# Side-chain swaps in a minibinder against SirA

The target is the sporulation inhibitor of replication protein SirA from Erysipelotrichales.

Target sequence: MVIEMNTYKIYKLNPNVVGLLEQYPEVKNQIINIEPKNVFFTKQMECLFGNNEGVSDFIEYKLKDRYDYHRDKNKHVIDNQLTKEEMICVIHDYYIIIEANKKTNIFLDILYQISKSYVIMVEQSKNLEV

Starting binder: NEEDRRIEARARRVPIGDRDRALLTLRDRGRTYAFFLRPSRRARGGGVSLREALEEALRANSEVADLIEEALRQLR

Predicted structure:
Amino acid sequence: MVIEMNTYKIYKLNPNVVGLLEQYPEVKNQIINIEPKNVFFTKQMECLFGNNEGVSDFIEYKLKDRYDYHRDKNKHVIDNQLTKEEMICVIHDYYIIIEANKKTNIFLDILYQISKSYVIMVEQSKNLEV
Amino acid sequence: NEEDRRIEARARRVPIGDRDRALLTLRDRGRTYAFFLRPSRRARGGGVSLREALEEALRANSEVADLIEEALRQLR
């Protein structure tokens, strides 16, 4: 059996930034390729993005009654033994990492409820044999 | 007889949210670097002074100071 594991790096774009990235693809490439630990370039790019303040609390509010959900600070986990659904969402100040074994997942849906300005900037897929 | 390194530098004003920023791009041997800086007051018609953007970038970034200094030396 082969399952697909997906990793998403998601940013909330400030107004006009979608057009900026289309007009200047070198900026988009820098966002995609910059190591998170490169502090100067990471801080230079923060003006492009909205802050994720309050997102973790909203996720918990939406999911707290699910038996397969738990939270540890900025880390949110769904682990469902019946559906085999496995998802992790980590909220950082200016970006979000989602790892999921399904292309559609509840964390993406919740983010889009918060703002339509959330955009997947990096997506990686890996097939695993079980 | 040695080939000089050429750095292609551009500065332009871009809106981000409710503010304008100076977008400085440097291309060096196939790598492109982007900087978002405070725009120069001397720019007219929505433009940005390339020299002032490079000088602002140099004040803000010691990690690539050698690249920015070389771009300043090549200017003109």

Every structure and binding effect described here is predicted by computation rather than measured.

## F36Y

Swapping binder F36 for tyrosine gives a large predicted loss. The phenylalanine, on strand 3, sits among target L20, V27, M45, C47 and L48, while its backbone hydrogen-bonds to target Q44. The variant cannot be placed reliably on SirA, which suggests that this design does not accommodate an added hydroxyl in that mostly nonpolar pocket. The starting design remains the baseline, the running best on which each variant is built.

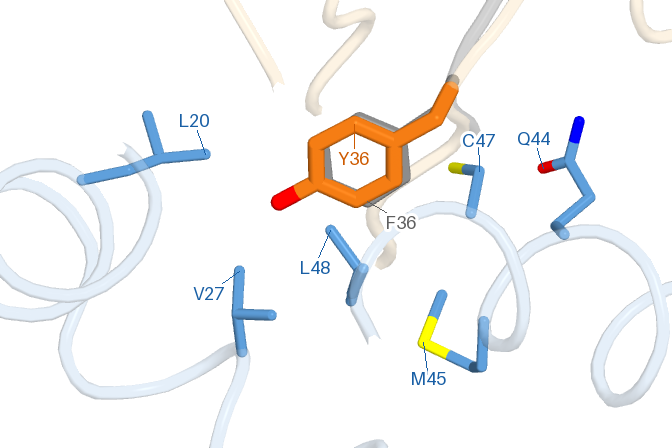
F36Y, with the old side chain in gray, the new one in orange, and target L20, V27, Q44, M45, C47 and L48 in blue. Throughout, dashed lines are the polar contacts of just the one model drawn; only those that persist from model to model count as bonds in the text.

## I16E and N61Y

With I16E and N61Y together, the binder ranks far lower. Binder I16, on strand 1, touches target L20, C47 and L48, and binder N61, in a loop, rests against target F40. No dependable complex emerges. A carboxylate would be costly to bury where the isoleucine sits, though either swap could be responsible.

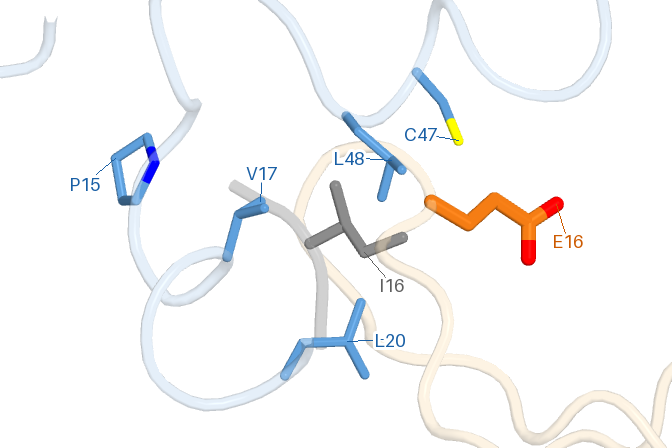
I16E laid onto the baseline's pose, near target P15, V17, L20, C47 and L48.

## L23Y

The binder swap L23Y brings a large predicted loss. The leucine extends from strand 2 to target Y24 and V27, and with tyrosine the binding mode becomes uncertain. A longer, rigid ring with a polar tip may fit poorly in a space that suits leucine.

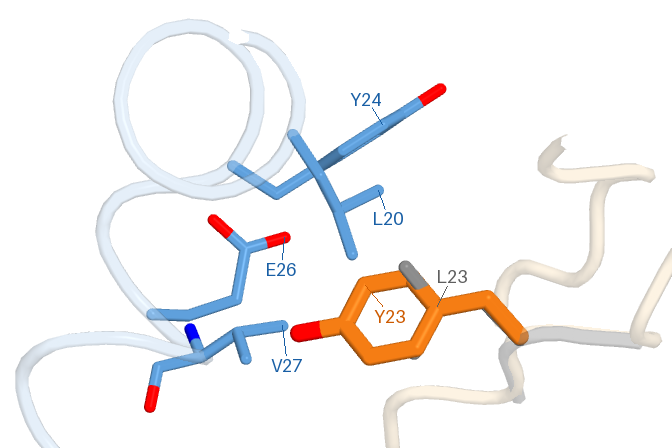
L23Y superimposed on the baseline's pose, with target L20, Y24, E26 and V27.

## F36L

The F36L variant ranks far below the baseline. It has no reliable placement to compare with that of binder F36 among target L20, V27, M45, C47 and L48. Leucine is still hydrophobic, so the pocket probably needs the size or flat shape of a ring as well.

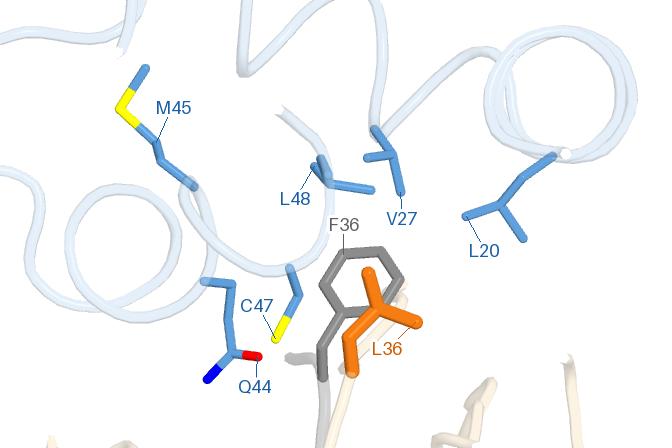
F36L among target L20, V27, Q44, M45, C47 and L48.

## R12D and A34T

Combining R12D and A34T in the binder produces a predicted gain. On strand 1, R12 simply lies against target Y24, whereas D12 keeps that contact and adds a hydrogen bond. On strand 3, A34 touches target V27 and makes a backbone hydrogen bond to target Q30. T34 retains these, reaches target E26, and adds a side-chain hydrogen bond to target Q30 and a backbone one to target Q44. Binder F36 loses contact with target M45.

Short polar side chains plausibly suit the tyrosine hydroxyl and glutamine amide that the target offers here, although the credit cannot be divided. Both swaps enter the baseline.

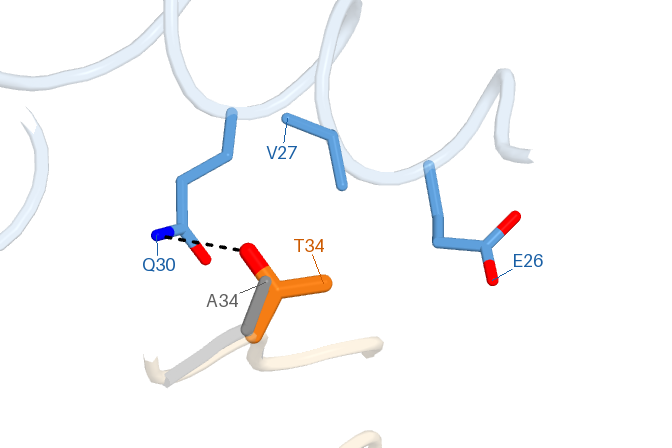
A34T beside target E26, V27 and Q30.

## N61Y and V64K

The binder loop swaps N61Y and V64K lead to a large predicted loss. N61 touches target F40, and Y61 extends this to target K43 and Q44. V64 only grazes target F41, while K64 leans on target F40. The backbone of binder A60 gains a hydrogen bond to target K43, but binder I16 separates from target C47 and binder F35 from target F41. The new contacts around the loop may be a poor trade for hydrophobic packing along the strands, and neither swap is kept.

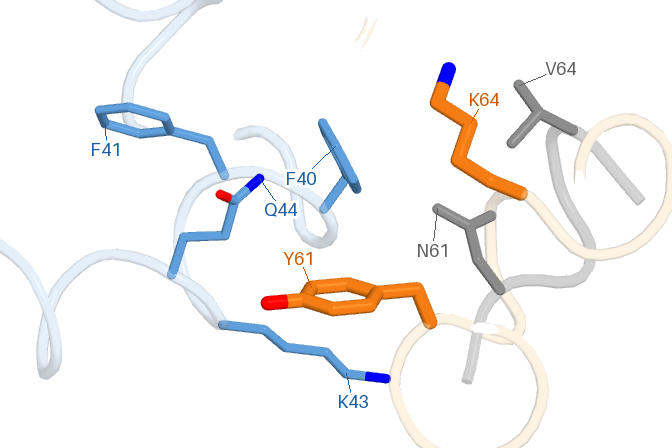
N61Y and V64K with target F40, F41, K43 and Q44.

## F35Q

A binder carrying F35Q ranks far lower. F35, on strand 3, meets the rings of target F40 and F41, and the glutamine variant has no trustworthy docked arrangement. A flexible polar amide is probably a poor substitute in this aromatic cluster.

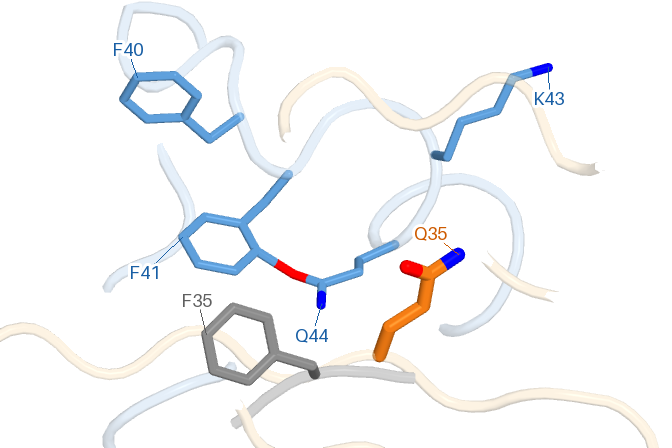
F35Q near target F40, F41, K43 and Q44.

## D12W and V64I

A large predicted loss follows the binder swaps D12W and V64I. Tryptophan removes the carboxylate at the hydrogen-bonded contact with target Y24 and adds considerable bulk. Isoleucine modestly enlarges a loop residue that only brushes target F41. The first change looks more disruptive, but the complex is too uncertain to confirm this.

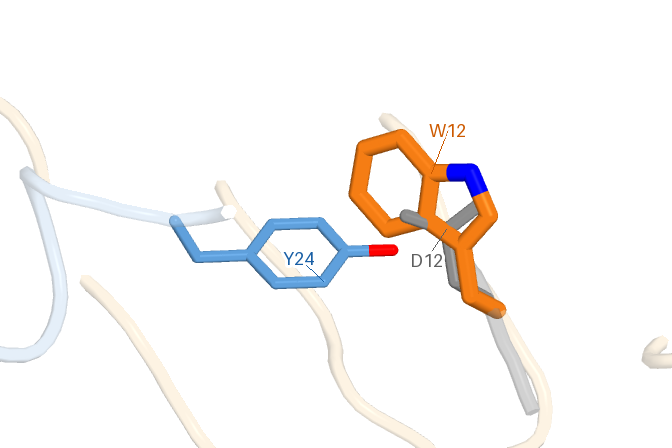
D12W laid onto the baseline's pose, beside target Y24.

## F36Y

On the baseline containing D12 and T34, the binder swap F36Y again ranks far lower. Here F36 contacts target L20, V27, C47 and L48 and keeps its backbone bond to target Q44. The tyrosine variant finds no convincing fit, so the changes at binder positions 12 and 34 are evidently not enough to accommodate the hydroxyl.

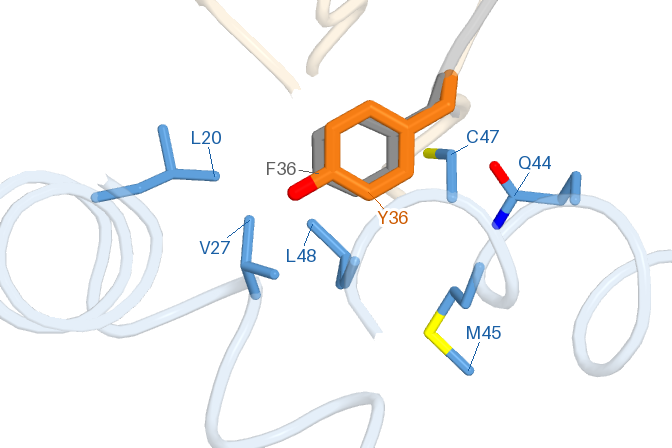
F36Y overlaid on the baseline's pose, among target L20, V27, Q44, M45, C47 and L48.

## D12E and F36L

Pairing D12E with F36L in the binder gives a large predicted loss. Glutamate lengthens the side chain that bonds to target Y24, and leucine removes the ring beside target L20, V27, C47 and L48. The new contacts cannot be read reliably. Given its earlier result alone, F36L could account for the loss.

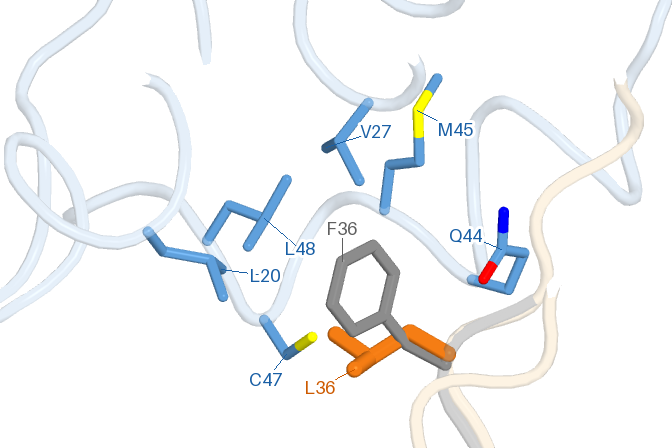
F36L superimposed on the baseline's pose, with target L20, V27, Q44, M45, C47 and L48.

## D12E and L23Q

The binder with D12E and L23Q ranks far beneath the baseline. Both original residues touch target Y24, and L23 also covers target V27. The variant's position on SirA is unresolved. Glutamine may spoil a nonpolar contact, or glutamate may overshoot the hydrogen bond to target Y24.

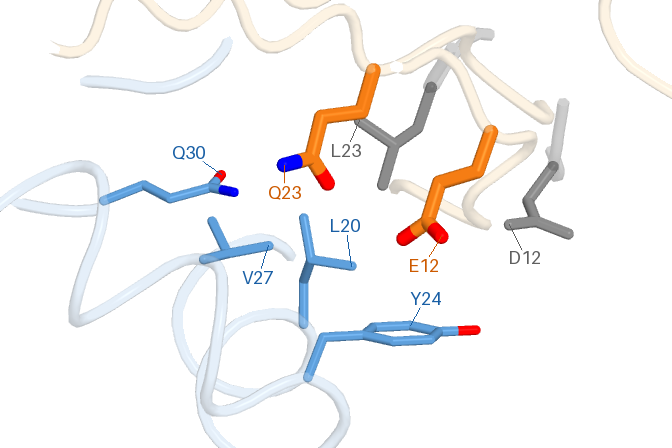
L23Q and D12E with target L20, Y24, V27 and Q30.

## I16E and T25S

Together, the binder swaps I16E and T25S cause a large predicted loss. I16E puts a charge where the baseline meets target L20, C47 and L48, while T25S trims a methyl group from the strand 2 residue against target E26. No reliable complex results. Both variants containing I16E fare similarly, which casts suspicion on the glutamate without isolating it.

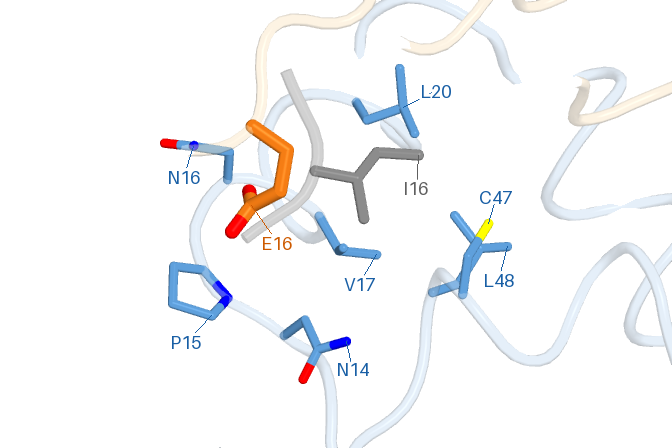
I16E laid onto the baseline's pose, with target residues including P15, L20, C47 and L48.

## A60R

With A60R, the binder ranks far lower. The alanine, on helix 1, sits against target F40, and the arginine variant cannot be positioned with confidence. This close approach may leave little room for a long, charged side chain.

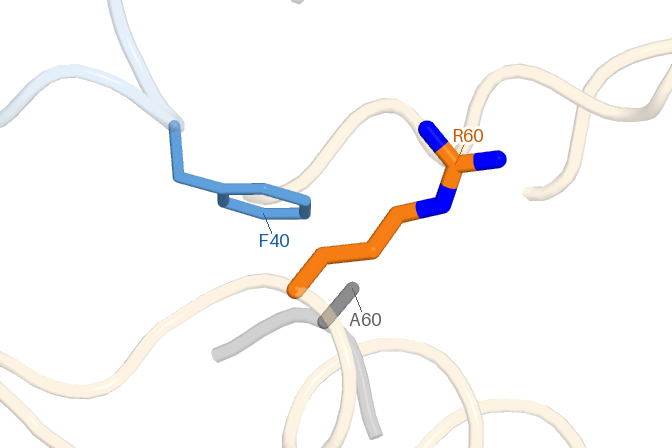
A60R next to target F40.

## V14M and N61D

The result of V14M with N61D is a large predicted loss. Binder V14, on strand 1, nestles against target L20 and Y24, and binder N61 touches target F40. Methionine gives up a compact, branched shape that suits strands, and aspartate brings charge near a nonpolar ring. Without a dependable structure, the cause stays open.

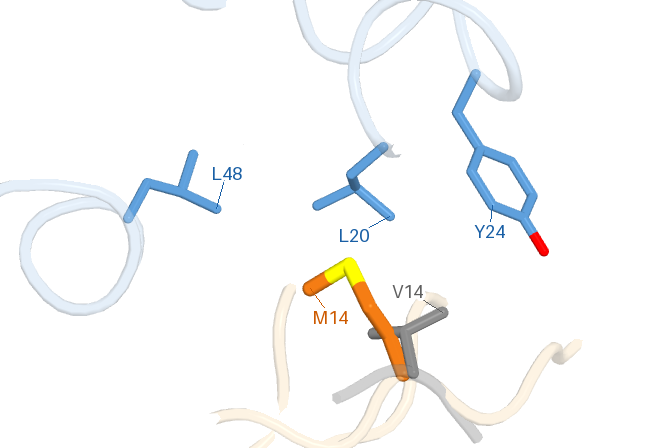
V14M overlaid on the baseline's pose, near target L20, Y24 and L48.

## T34V and F36L

The variant combining T34V and F36L ranks far lower. Valine resembles binder T34 in shape but lacks the hydroxyl that bonds to target Q30, and leucine again takes the ring out of the pocket around target V27 and L48. The binding mode is uncertain. Since F36L may suffice for the loss, this says little about the hydroxyl's worth.

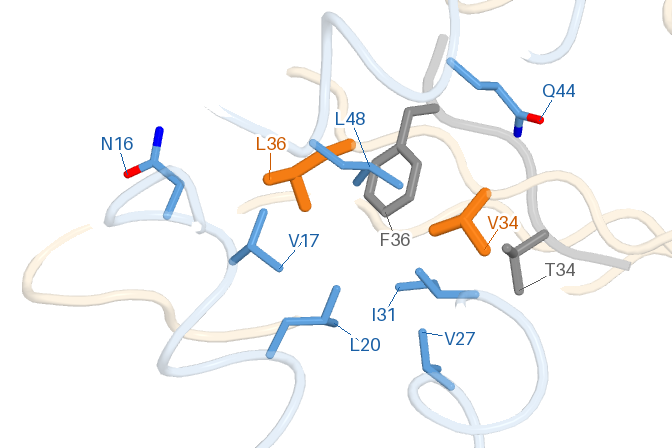
T34V and F36L with target residues including L20, V27, I31, Q44 and L48.

## T25I and Y33W

With T25I and Y33W, the binder ranks higher. On strand 2, I25 keeps the threonine's contact with target E26 and also reaches target Y24. On strand 3, W33 lies against target F41, just as Y33 does. Both swaps offer more nonpolar surface at existing contacts, which may improve packing, though neither is tested alone. Both are carried forward.

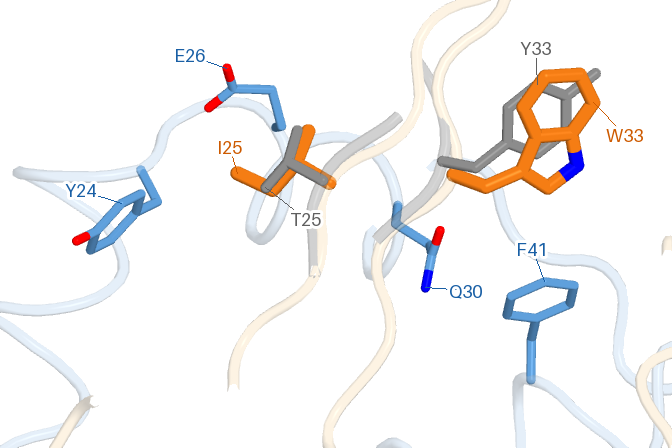
T25I and Y33W with target Y24, E26, Q30 and F41.

## F36Y

On the baseline that now includes I25 and W33, the binder swap F36Y yields a predicted gain. Like the phenylalanine, Y36 touches target V27, C47 and L48 and bonds through its backbone to target Q44. It leaves target L20, gains packing against target Q30, Q44 and M45, and hydrogen-bonds to Q30. Meanwhile, binder I25 loses target Y24, and binder T34 loses target E26 and V27.

A polar partner probably offsets the cost of burying the hydroxyl. Only T25I and Y33W distinguish this variant from the previous F36Y variant, so the swap's value depends on one or both of them, although the contacts do not show how. Y36 joins the baseline.

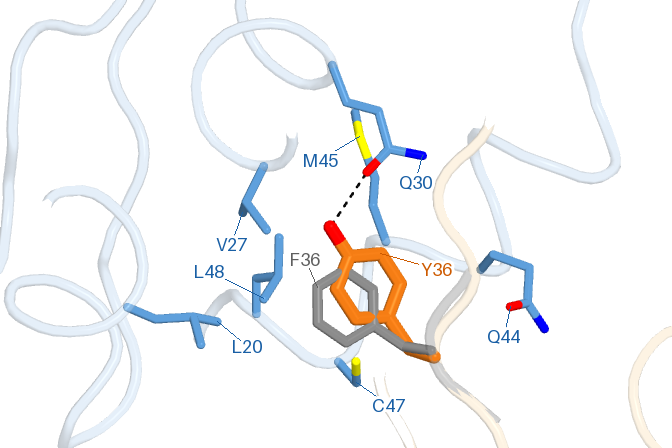
F36Y among target L20, V27, Q30, Q44, M45, C47 and L48.

## P15R

The binder swap P15R results in a large predicted loss. The proline, on strand 1, touches target N16, and the arginine variant has no well-defined placement. Proline's rigidity may help hold binder I16 in its hydrophobic site and align binder G17 for its backbone hydrogen bond with the target's own P15.

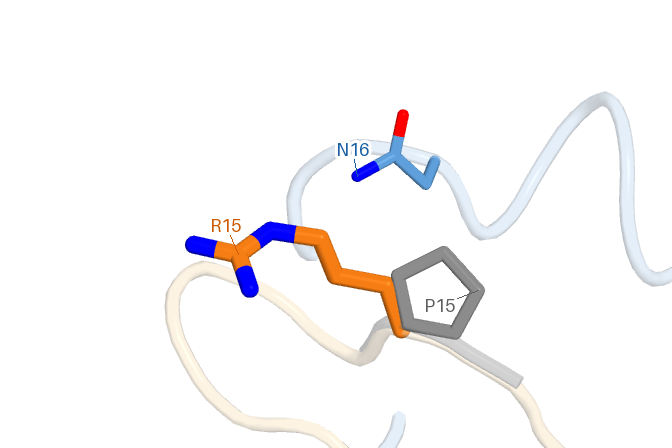
P15R laid onto the baseline's pose, beside target N16.

## T32P and N61Y

A binder with T32P and N61Y ranks far below the baseline. T32, on strand 3, contacts target E26, while N61 now only skims target F40. The variant's contacts are uncertain. Proline lacks a backbone NH and could distort the strand, but every variant containing N61Y ranks far lower, so either swap may contribute.

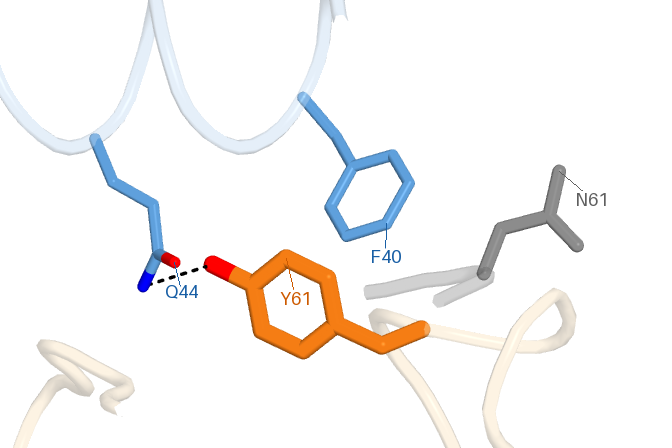
N61Y near target F40 and Q44.

## The design with R12D, T25I, Y33W, A34T and F36Y

The best design carries these five swaps, ranks far higher than the start, and has a confidently predicted interface.

Final binder: NEEDRRIEARADRVPIGDRDRALLILRDRGRTWTFYLRPSRRARGGGVSLREALEEALRANSEVADLIEEALRQLR

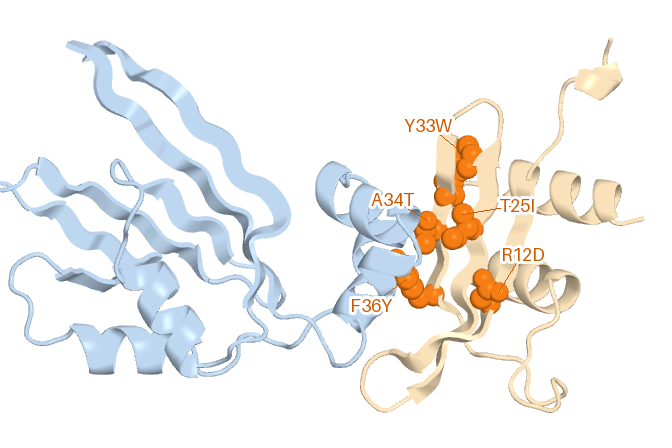
The whole final complex, with the target in pale blue, the binder in pale orange, and side chains that differ from the start as orange spheres.

## What SirA wants from a binder

The predictions favor a sheet that covers target L20, Y24, V27, C47 and L48 with hydrophobic side chains: aliphatic ones at binder positions 14, 16 and 23, and an aromatic ring at 36. Tyrosine there can bond to target Q30, but it outranks phenylalanine only in the design that also has I25 and W33. Against target F40 and F41, the predictions favor aromatic residues at binder positions 33 and 35 and a small one at 60.

The favored polar contacts are binder D12 with target Y24, and backbone hydrogen bonds from binder G17, T34 and Y36 to target P15, Q30 and Q44, respectively. Proline is preferred over arginine at binder position 15.

The clearest binder swaps to avoid, each a large predicted loss alone, are P15R, L23Y, F35Q, F36L and A60R. Paired swaps also argue, less directly, against charge at binder position 16 and against adding loop contacts around 61 and 64 at the expense of the sheet's packing.